# Side-chain replacements in a nanobody designed against a DUF1904 protein

The target was a DUF1904 domain-containing protein from Mollicutes.

Target sequence: MPIIKFSGLEKEQVNQFSKNIQTIAELVKADPKNIFVIWENSEVFVTEPSTKPIYVTVEWMARPDKEQLLADFIVDYFKDYSQKVWVFFTDVNSKLYAHRKKLG

Starting nanobody, numbered sequentially rather than by an antibody scheme: QVQLQESGGGLVQPGGSLRLSCAASGFTISSYIMSWVRQAPGEGREWVSTIMKSSGSTYYADSVKGRFTIARDNVKNTLYLLMDSLKSDDTAVYYCARLPGPPSGGLYWGQGTQVTVSS

All structures and effects on binding were computed, not measured.

## Mutant 1

With methionine in place of Pro103 in CDR3, the nanobody was predicted to bind more tightly and became the current lead. Neither residue contacted the target consistently, but new hydrogen bonds linked the binder's Gly101 backbone to target Gln16 and Tyr77, and its Lys53 to the target Asp76 backbone. Removing the rigid proline may have let the loop settle differently.

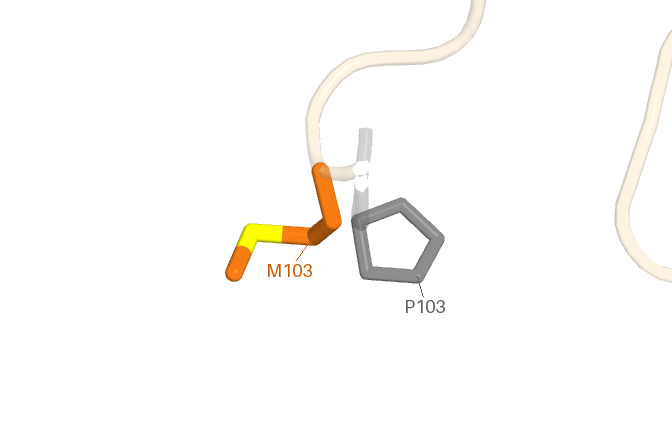
Methionine (orange) in place of Pro103 (gray), with no target residue (otherwise blue) near enough to draw. The close-ups each come from a single predicted structure, whose polar contacts are dashed; the discussion ignores those that don't recur across predictions.

## Mutant 2

This mutant combined threonine in place of Ile33 in CDR1 with threonine, isoleucine and tyrosine in place of Gly101, Pro102 and Gly105 in CDR3. It was predicted to bind more tightly and became the current lead.

The pose shifted. Binder Thr33 hydrogen-bonded to target Asp76, whereas isoleucine had rested against Phe73. Binder Ile102 extended proline's contact with target Tyr77 to Gln13, Phe78 and Tyr81, adding a main-chain hydrogen bond with Tyr77. Binder Tyr105 lay against target Gln16, while Thr101 lost glycine's backbone bonds. Covering the aromatic patch plausibly helped, although no replacement was tested alone.

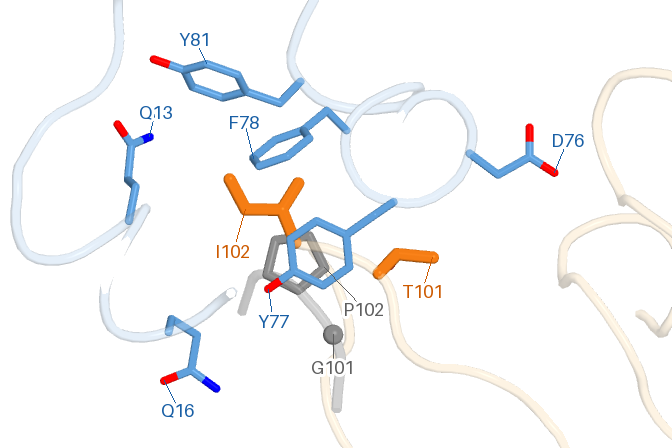
Isoleucine and threonine in place of Pro102 and Gly101, near target Gln13, Tyr77, Phe78 and Tyr81.

## Mutant 3

Phenylalanine in place of Met52 in CDR2 left predicted binding about the same and was not kept. The ring retained contact with target Asp72 and Asp76 and reached Leu69. Binder Tyr59, however, traded target Gln68 and Asp72 for a hydrogen bond to Lys66, perhaps offsetting any gain.

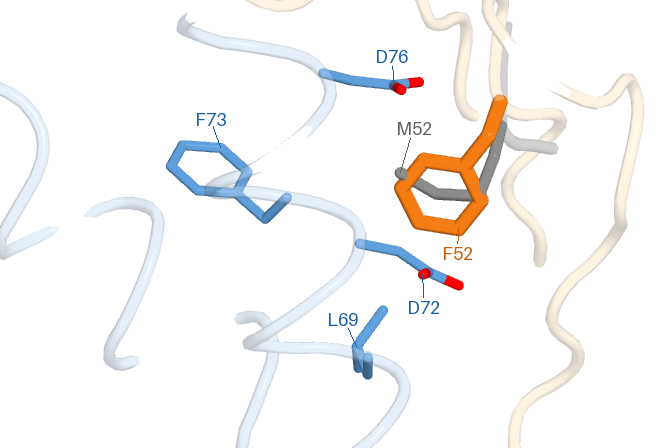
Phenylalanine in place of Met52, with target Leu69, Asp72, Phe73 and Asp76.

## Mutant 4

Glycine and methionine in place of Ser55 and Ser57 in CDR2 were combined with alanine and phenylalanine in place of Pro100 and Leu107 in CDR3. The mutant was predicted to bind far more weakly and was dropped. It could not be placed reliably on the target, and the original residues' marginal contacts did not explain the loss.

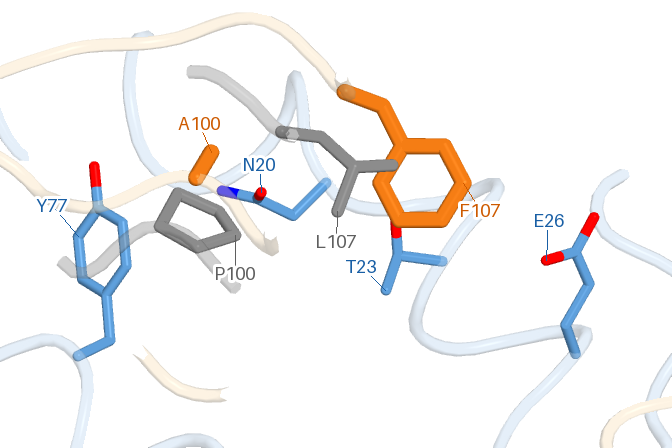
Alanine and phenylalanine in place of Pro100 and Leu107, with target Asn20, Thr23, Glu26 and Tyr77.

## Mutant 5

Pairing phenylalanine in place of Met52 with glutamate in place of Gly106 in CDR3 made little difference to predicted binding, so the current lead stood. The ring added contacts with target Leu69 and Phe73, while binder position 106 still had no lasting partner. Binder Trp47, in the framework, lost its contact with target Thr23 and its hydrogen bond to Glu26.

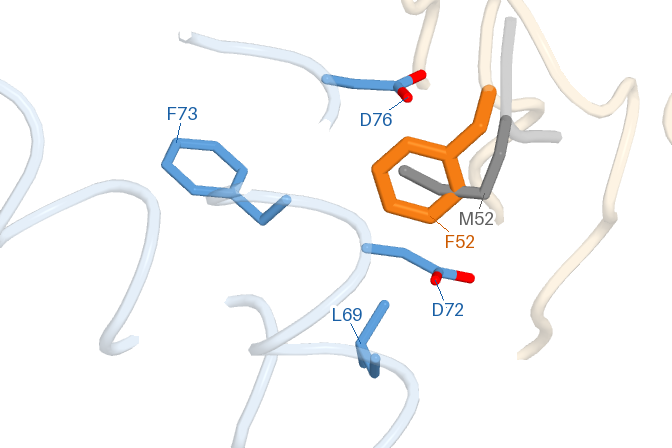
Phenylalanine in place of Met52, beside target Leu69, Asp72, Phe73 and Asp76.

## Mutant 6

With tyrosine in place of Lys53 in CDR2, the nanobody was predicted to bind about as tightly as the current lead, which was retained. Tyrosine stayed against target Asp76 and Lys79 but gave up the salt bridge to Asp80. New contacts from binder Ser31 and Thr101 to target Lys79 may have compensated.

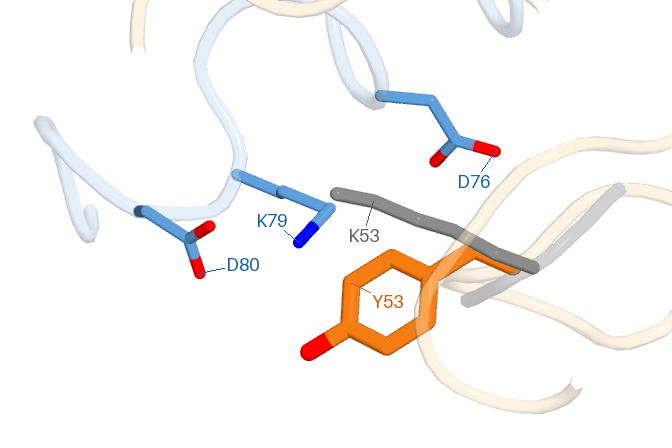
Tyrosine in place of Lys53, with target Asp76, Lys79 and Asp80.

## Mutant 7

Threonine in place of Leu107 gave a mutant predicted to bind far more weakly, and leucine was kept. Leucine had only grazed target Thr23, and threonine made no lasting contact. Binder Trp47 lost the same interactions as in mutant 5, so the contacts poorly explained so large a penalty. A bulky hydrophobic residue here may support the shape of CDR3.

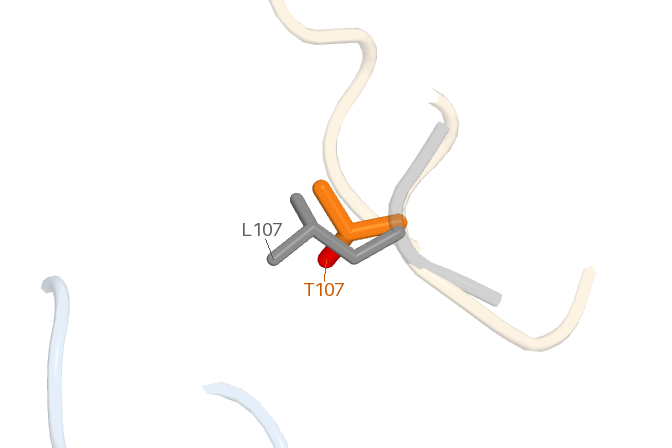
Threonine in place of Leu107, with the previous binder superimposed on the new pose.

## Mutant 8

Alone, glutamate in place of Gly106 left predicted binding essentially unchanged and was not adopted. Neither residue engaged the target consistently. Binder Trp47 again lost its contact with target Thr23 and its bond to Glu26, and binder Ser54 left target Lys79, without evident cost.

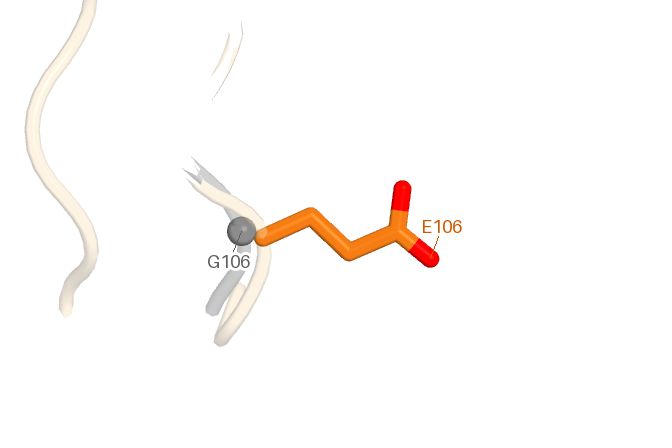
Glutamate in place of Gly106, with no target residue near enough to draw.

## Mutant 9

Phenylalanine and tyrosine in place of Met52 and Lys53 were joined by aspartate and glutamate in place of Ser104 and Gly106. Predicted to bind more tightly, this mutant became the current lead.

Binder Phe52 reached target Leu69, Tyr53 gave up the salt bridge to target Asp80, and binder Ser31 and Thr101 gained contacts with target Lys79. The acidic CDR3 residues, like their predecessors, found no regular partner. Only Asp104 was previously untested, but the gain could have come either from it or from combining individually neutral replacements.

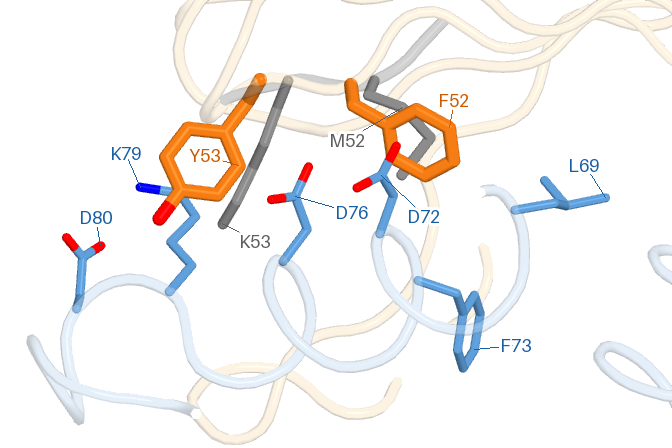
Tyrosine and phenylalanine in place of Lys53 and Met52, with target Leu69, Asp72, Asp76, Lys79 and Asp80.

## Mutant 10

A nanobody with glycine in place of Thr101 and alanine in place of Ile102 was predicted to bind more weakly and was set aside. Alanine kept the main-chain bond to target Tyr77 and contact with Tyr77 and Phe78, but fell short of Gln13 and Tyr81. Glycine lost target Lys79. Side-chain bulk in this stretch probably mattered, although the two effects were not separated.

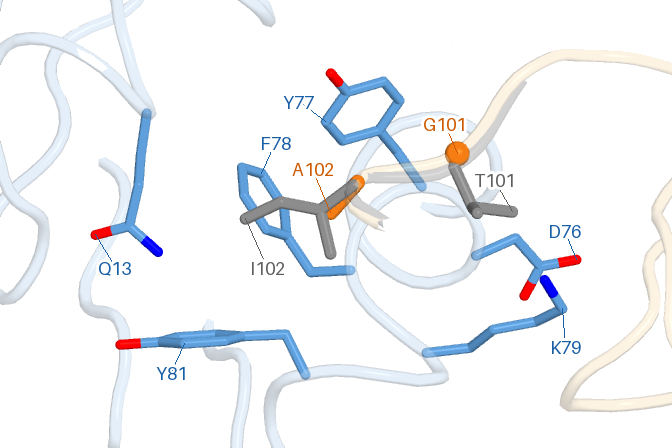
Alanine and glycine in place of Ile102 and Thr101, with target Gln13, Tyr77, Phe78, Lys79 and Tyr81.

## Mutant 11

Predicted binding hardly moved with tyrosine in place of Ser57 and histidine in place of Tyr105, and neither was kept. Binder Tyr57 met target Gln68, whereas serine had skimmed Asp72. Histidine preserved the contact with target Gln16 and added a hydrogen bond to it, with no net benefit for the pair.

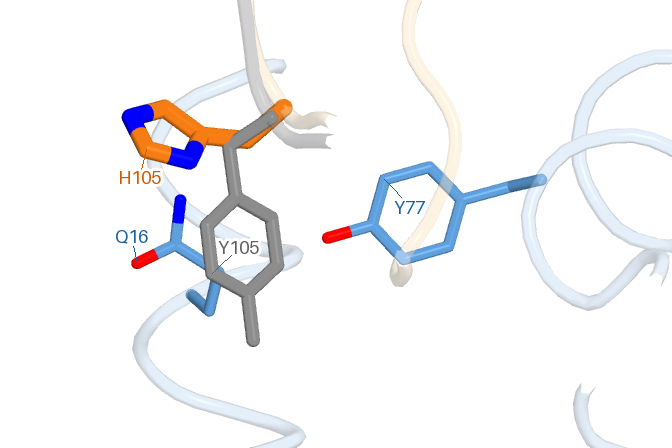
Histidine in place of Tyr105, with target Gln16 and Tyr77.

## Mutant 12

With valine in place of Ile29 in CDR1 and asparagine in place of Ser57, the mutant was predicted to bind more tightly and became the current lead. The longer asparagine hydrogen-bonded to target Asp72, which serine had scarcely reached, and binder Phe52 gained contact with target Phe73. Neither residue at binder position 29 steadily contacted the target, making asparagine the likelier, though unproven, contributor.

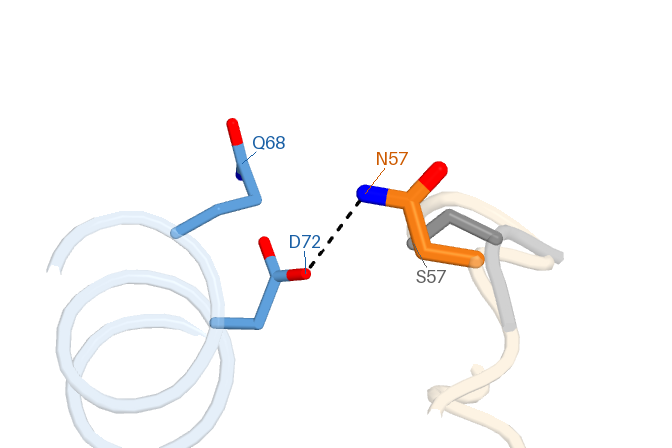
Asparagine in place of Ser57, with target Gln68 and Asp72.

## Mutant 13

Restoring lysine in place of Tyr53 produced a nanobody predicted to bind more weakly, so tyrosine stayed. The salt bridge to target Asp80 returned, while binder Trp47 lost its contact with target Thr23 and its bond to Glu26, a loss tolerated earlier. Because lysine and tyrosine had performed alike in mutant 6, the preference apparently depended on the surrounding replacements.

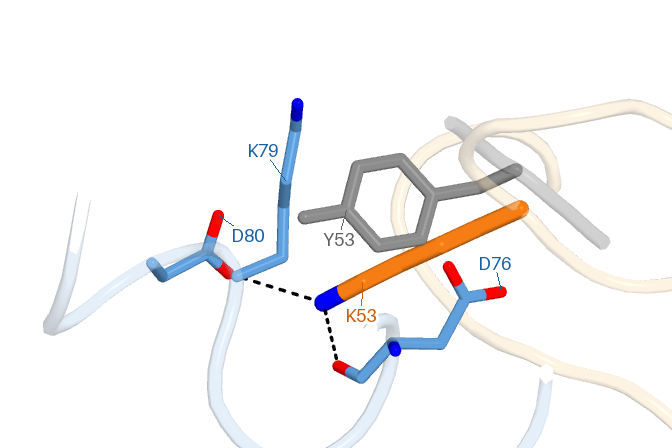
Lysine in place of Tyr53, with target Asp76, Lys79 and Asp80.

## Mutant 14

Arginine and glutamine in place of Phe52 and Tyr59 in CDR2 accompanied valines in place of Leu99 and Pro100 in CDR3. The mutant was predicted to bind far more weakly and was discarded. No dependable complex emerged. Binder Phe52, Tyr59 and Leu99 had together covered target Leu69 and Phe73, and polar or shorter residues may have suited that hydrophobic surface poorly.

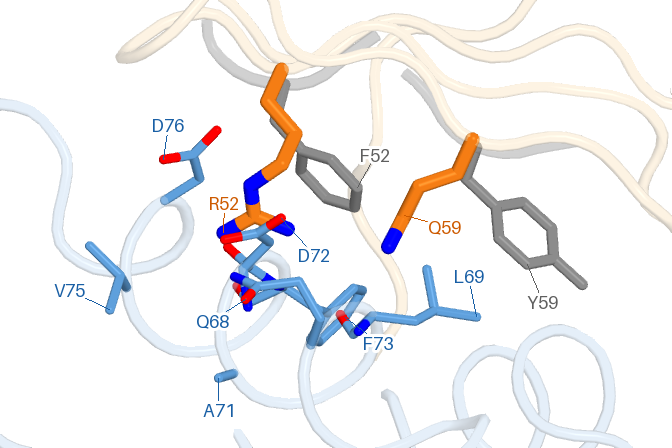
Arginine and glutamine in place of Phe52 and Tyr59, overlaid on the earlier pose near target Leu69, Asp72, Phe73 and Asp76.

## Mutant 15

The nanobody was predicted to bind more weakly with histidine in place of Phe52, and phenylalanine was retained. Histidine hydrogen-bonded to target Asp76 but lost Leu69 and Phe73, suggesting that nonpolar coverage was worth more here than another polar bond.

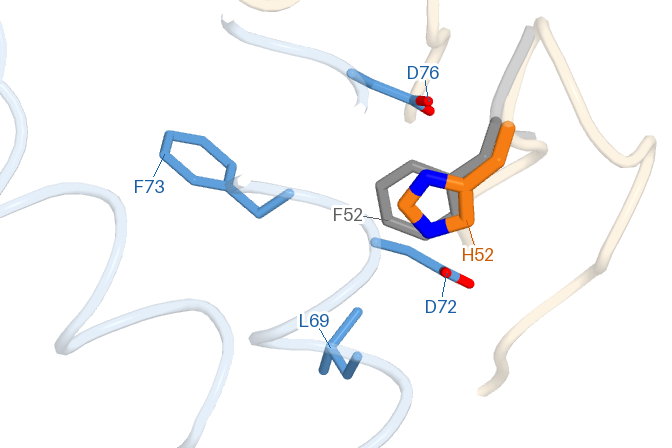
Histidine in place of Phe52, with target Leu69, Asp72, Phe73 and Asp76.

## Mutant 16

Phenylalanine in place of Leu107 had no clear effect on predicted binding and was not carried forward. The ring met target Thr23 more fully, and binder Tyr59 gained hydrogen bonds to target Gln68 and Asp72. Alongside mutant 7, this suggested that position 107 needed hydrophobic bulk, which leucine already supplied.

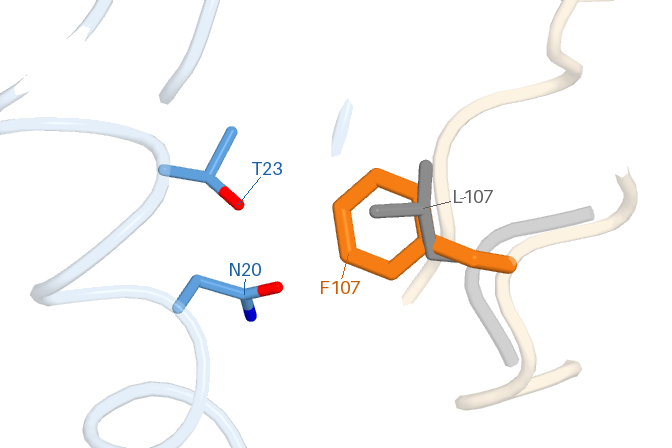
Phenylalanine in place of Leu107, with target Asn20 and Thr23.

## Mutant 17

Lysine in place of Ser54 in CDR2 was about neutral for predicted binding, leaving the current lead unchanged. Serine's hydrogen bond to target Asp76 gave way to glancing contacts with Val75 and Asp76. That bond seemed dispensable, perhaps because binder Thr33 and Tyr53 also held the aspartate.

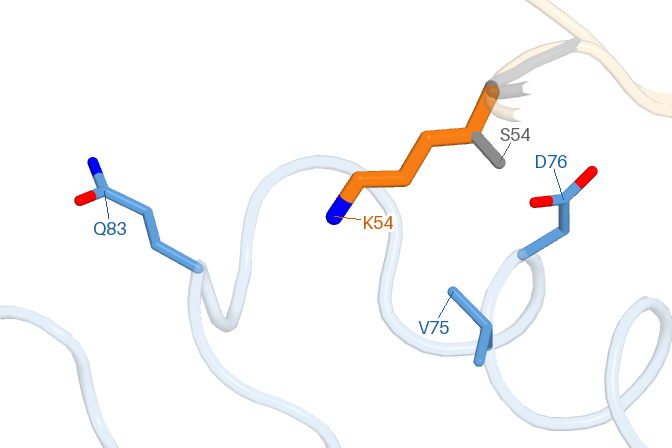
Lysine in place of Ser54, with target Val75, Asp76 and Gln83.

## Mutant 18

This mutant carried aspartate in place of Ser31 in CDR1, lysine in place of Phe52, and glutamines in place of Asn57 and Pro100. It was predicted to bind far more weakly and was rejected. Its position on the target was uncertain. The replacements put at risk Phe52's hydrophobic contacts and Asn57's bond to target Asp72, but none could be blamed individually.

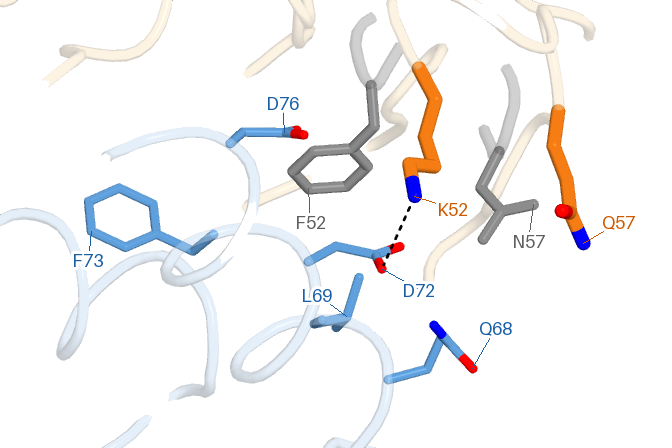
Lysine and glutamine in place of Phe52 and Asn57, with target Leu69, Asp72, Phe73 and Asp76.

## Final design and target preferences

Mutant 12 was the best design overall, with a confidently modelled interface, and was predicted to bind far more tightly than the starting nanobody. It accumulated the replacements of mutants 1, 2, 9 and 12.

Final sequence: QVQLQESGGGLVQPGGSLRLSCAASGFTVSSYTMSWVRQAPGEGREWVSTIFYSSGNTYYADSVKGRFTIARDNVKNTLYLLMDSLKSDDTAVYYCARLPTIMDYELYWGQGTQVTVSS

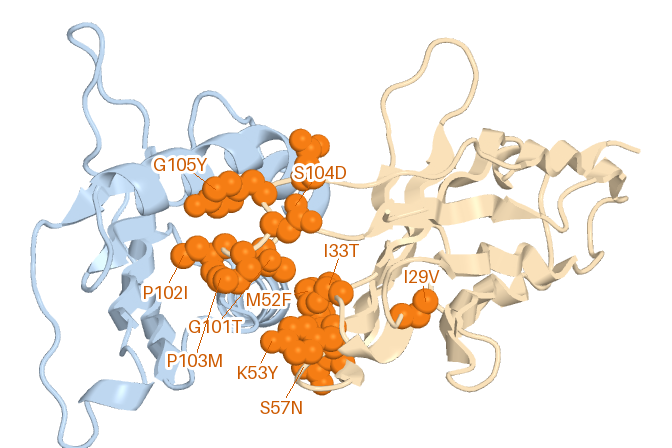
The final complex, with the target pale blue, the binder pale orange and the changed side chains as orange spheres.

The predictions favored hydrophobic coverage of two target patches. Binder Phe52, Tyr59 and Leu99 covered target Leu69 and Phe73, while a bulky aliphatic residue, binder Ile102, met target Tyr77, Phe78 and Tyr81. Compact, neutral hydrogen-bond donors suited the neighboring acids, with binder Thr33 bonding to target Asp76 and binder Asn57 to target Asp72. Tyrosine was preferred to lysine at binder position 53 in the final background. In the framework, binder Trp47 covered target Thr23, Glu26 and Leu27, while binder Arg45 and Glu46 formed salt bridges with target Glu26 and Lys29, although these positions were never varied.

The predictions disfavored histidine at binder position 52, threonine at 107, and shrinking 101 and 102 together. Charged residues at 52 and replacements of Pro100 also warranted caution, having appeared only in combined mutants predicted to bind far more weakly.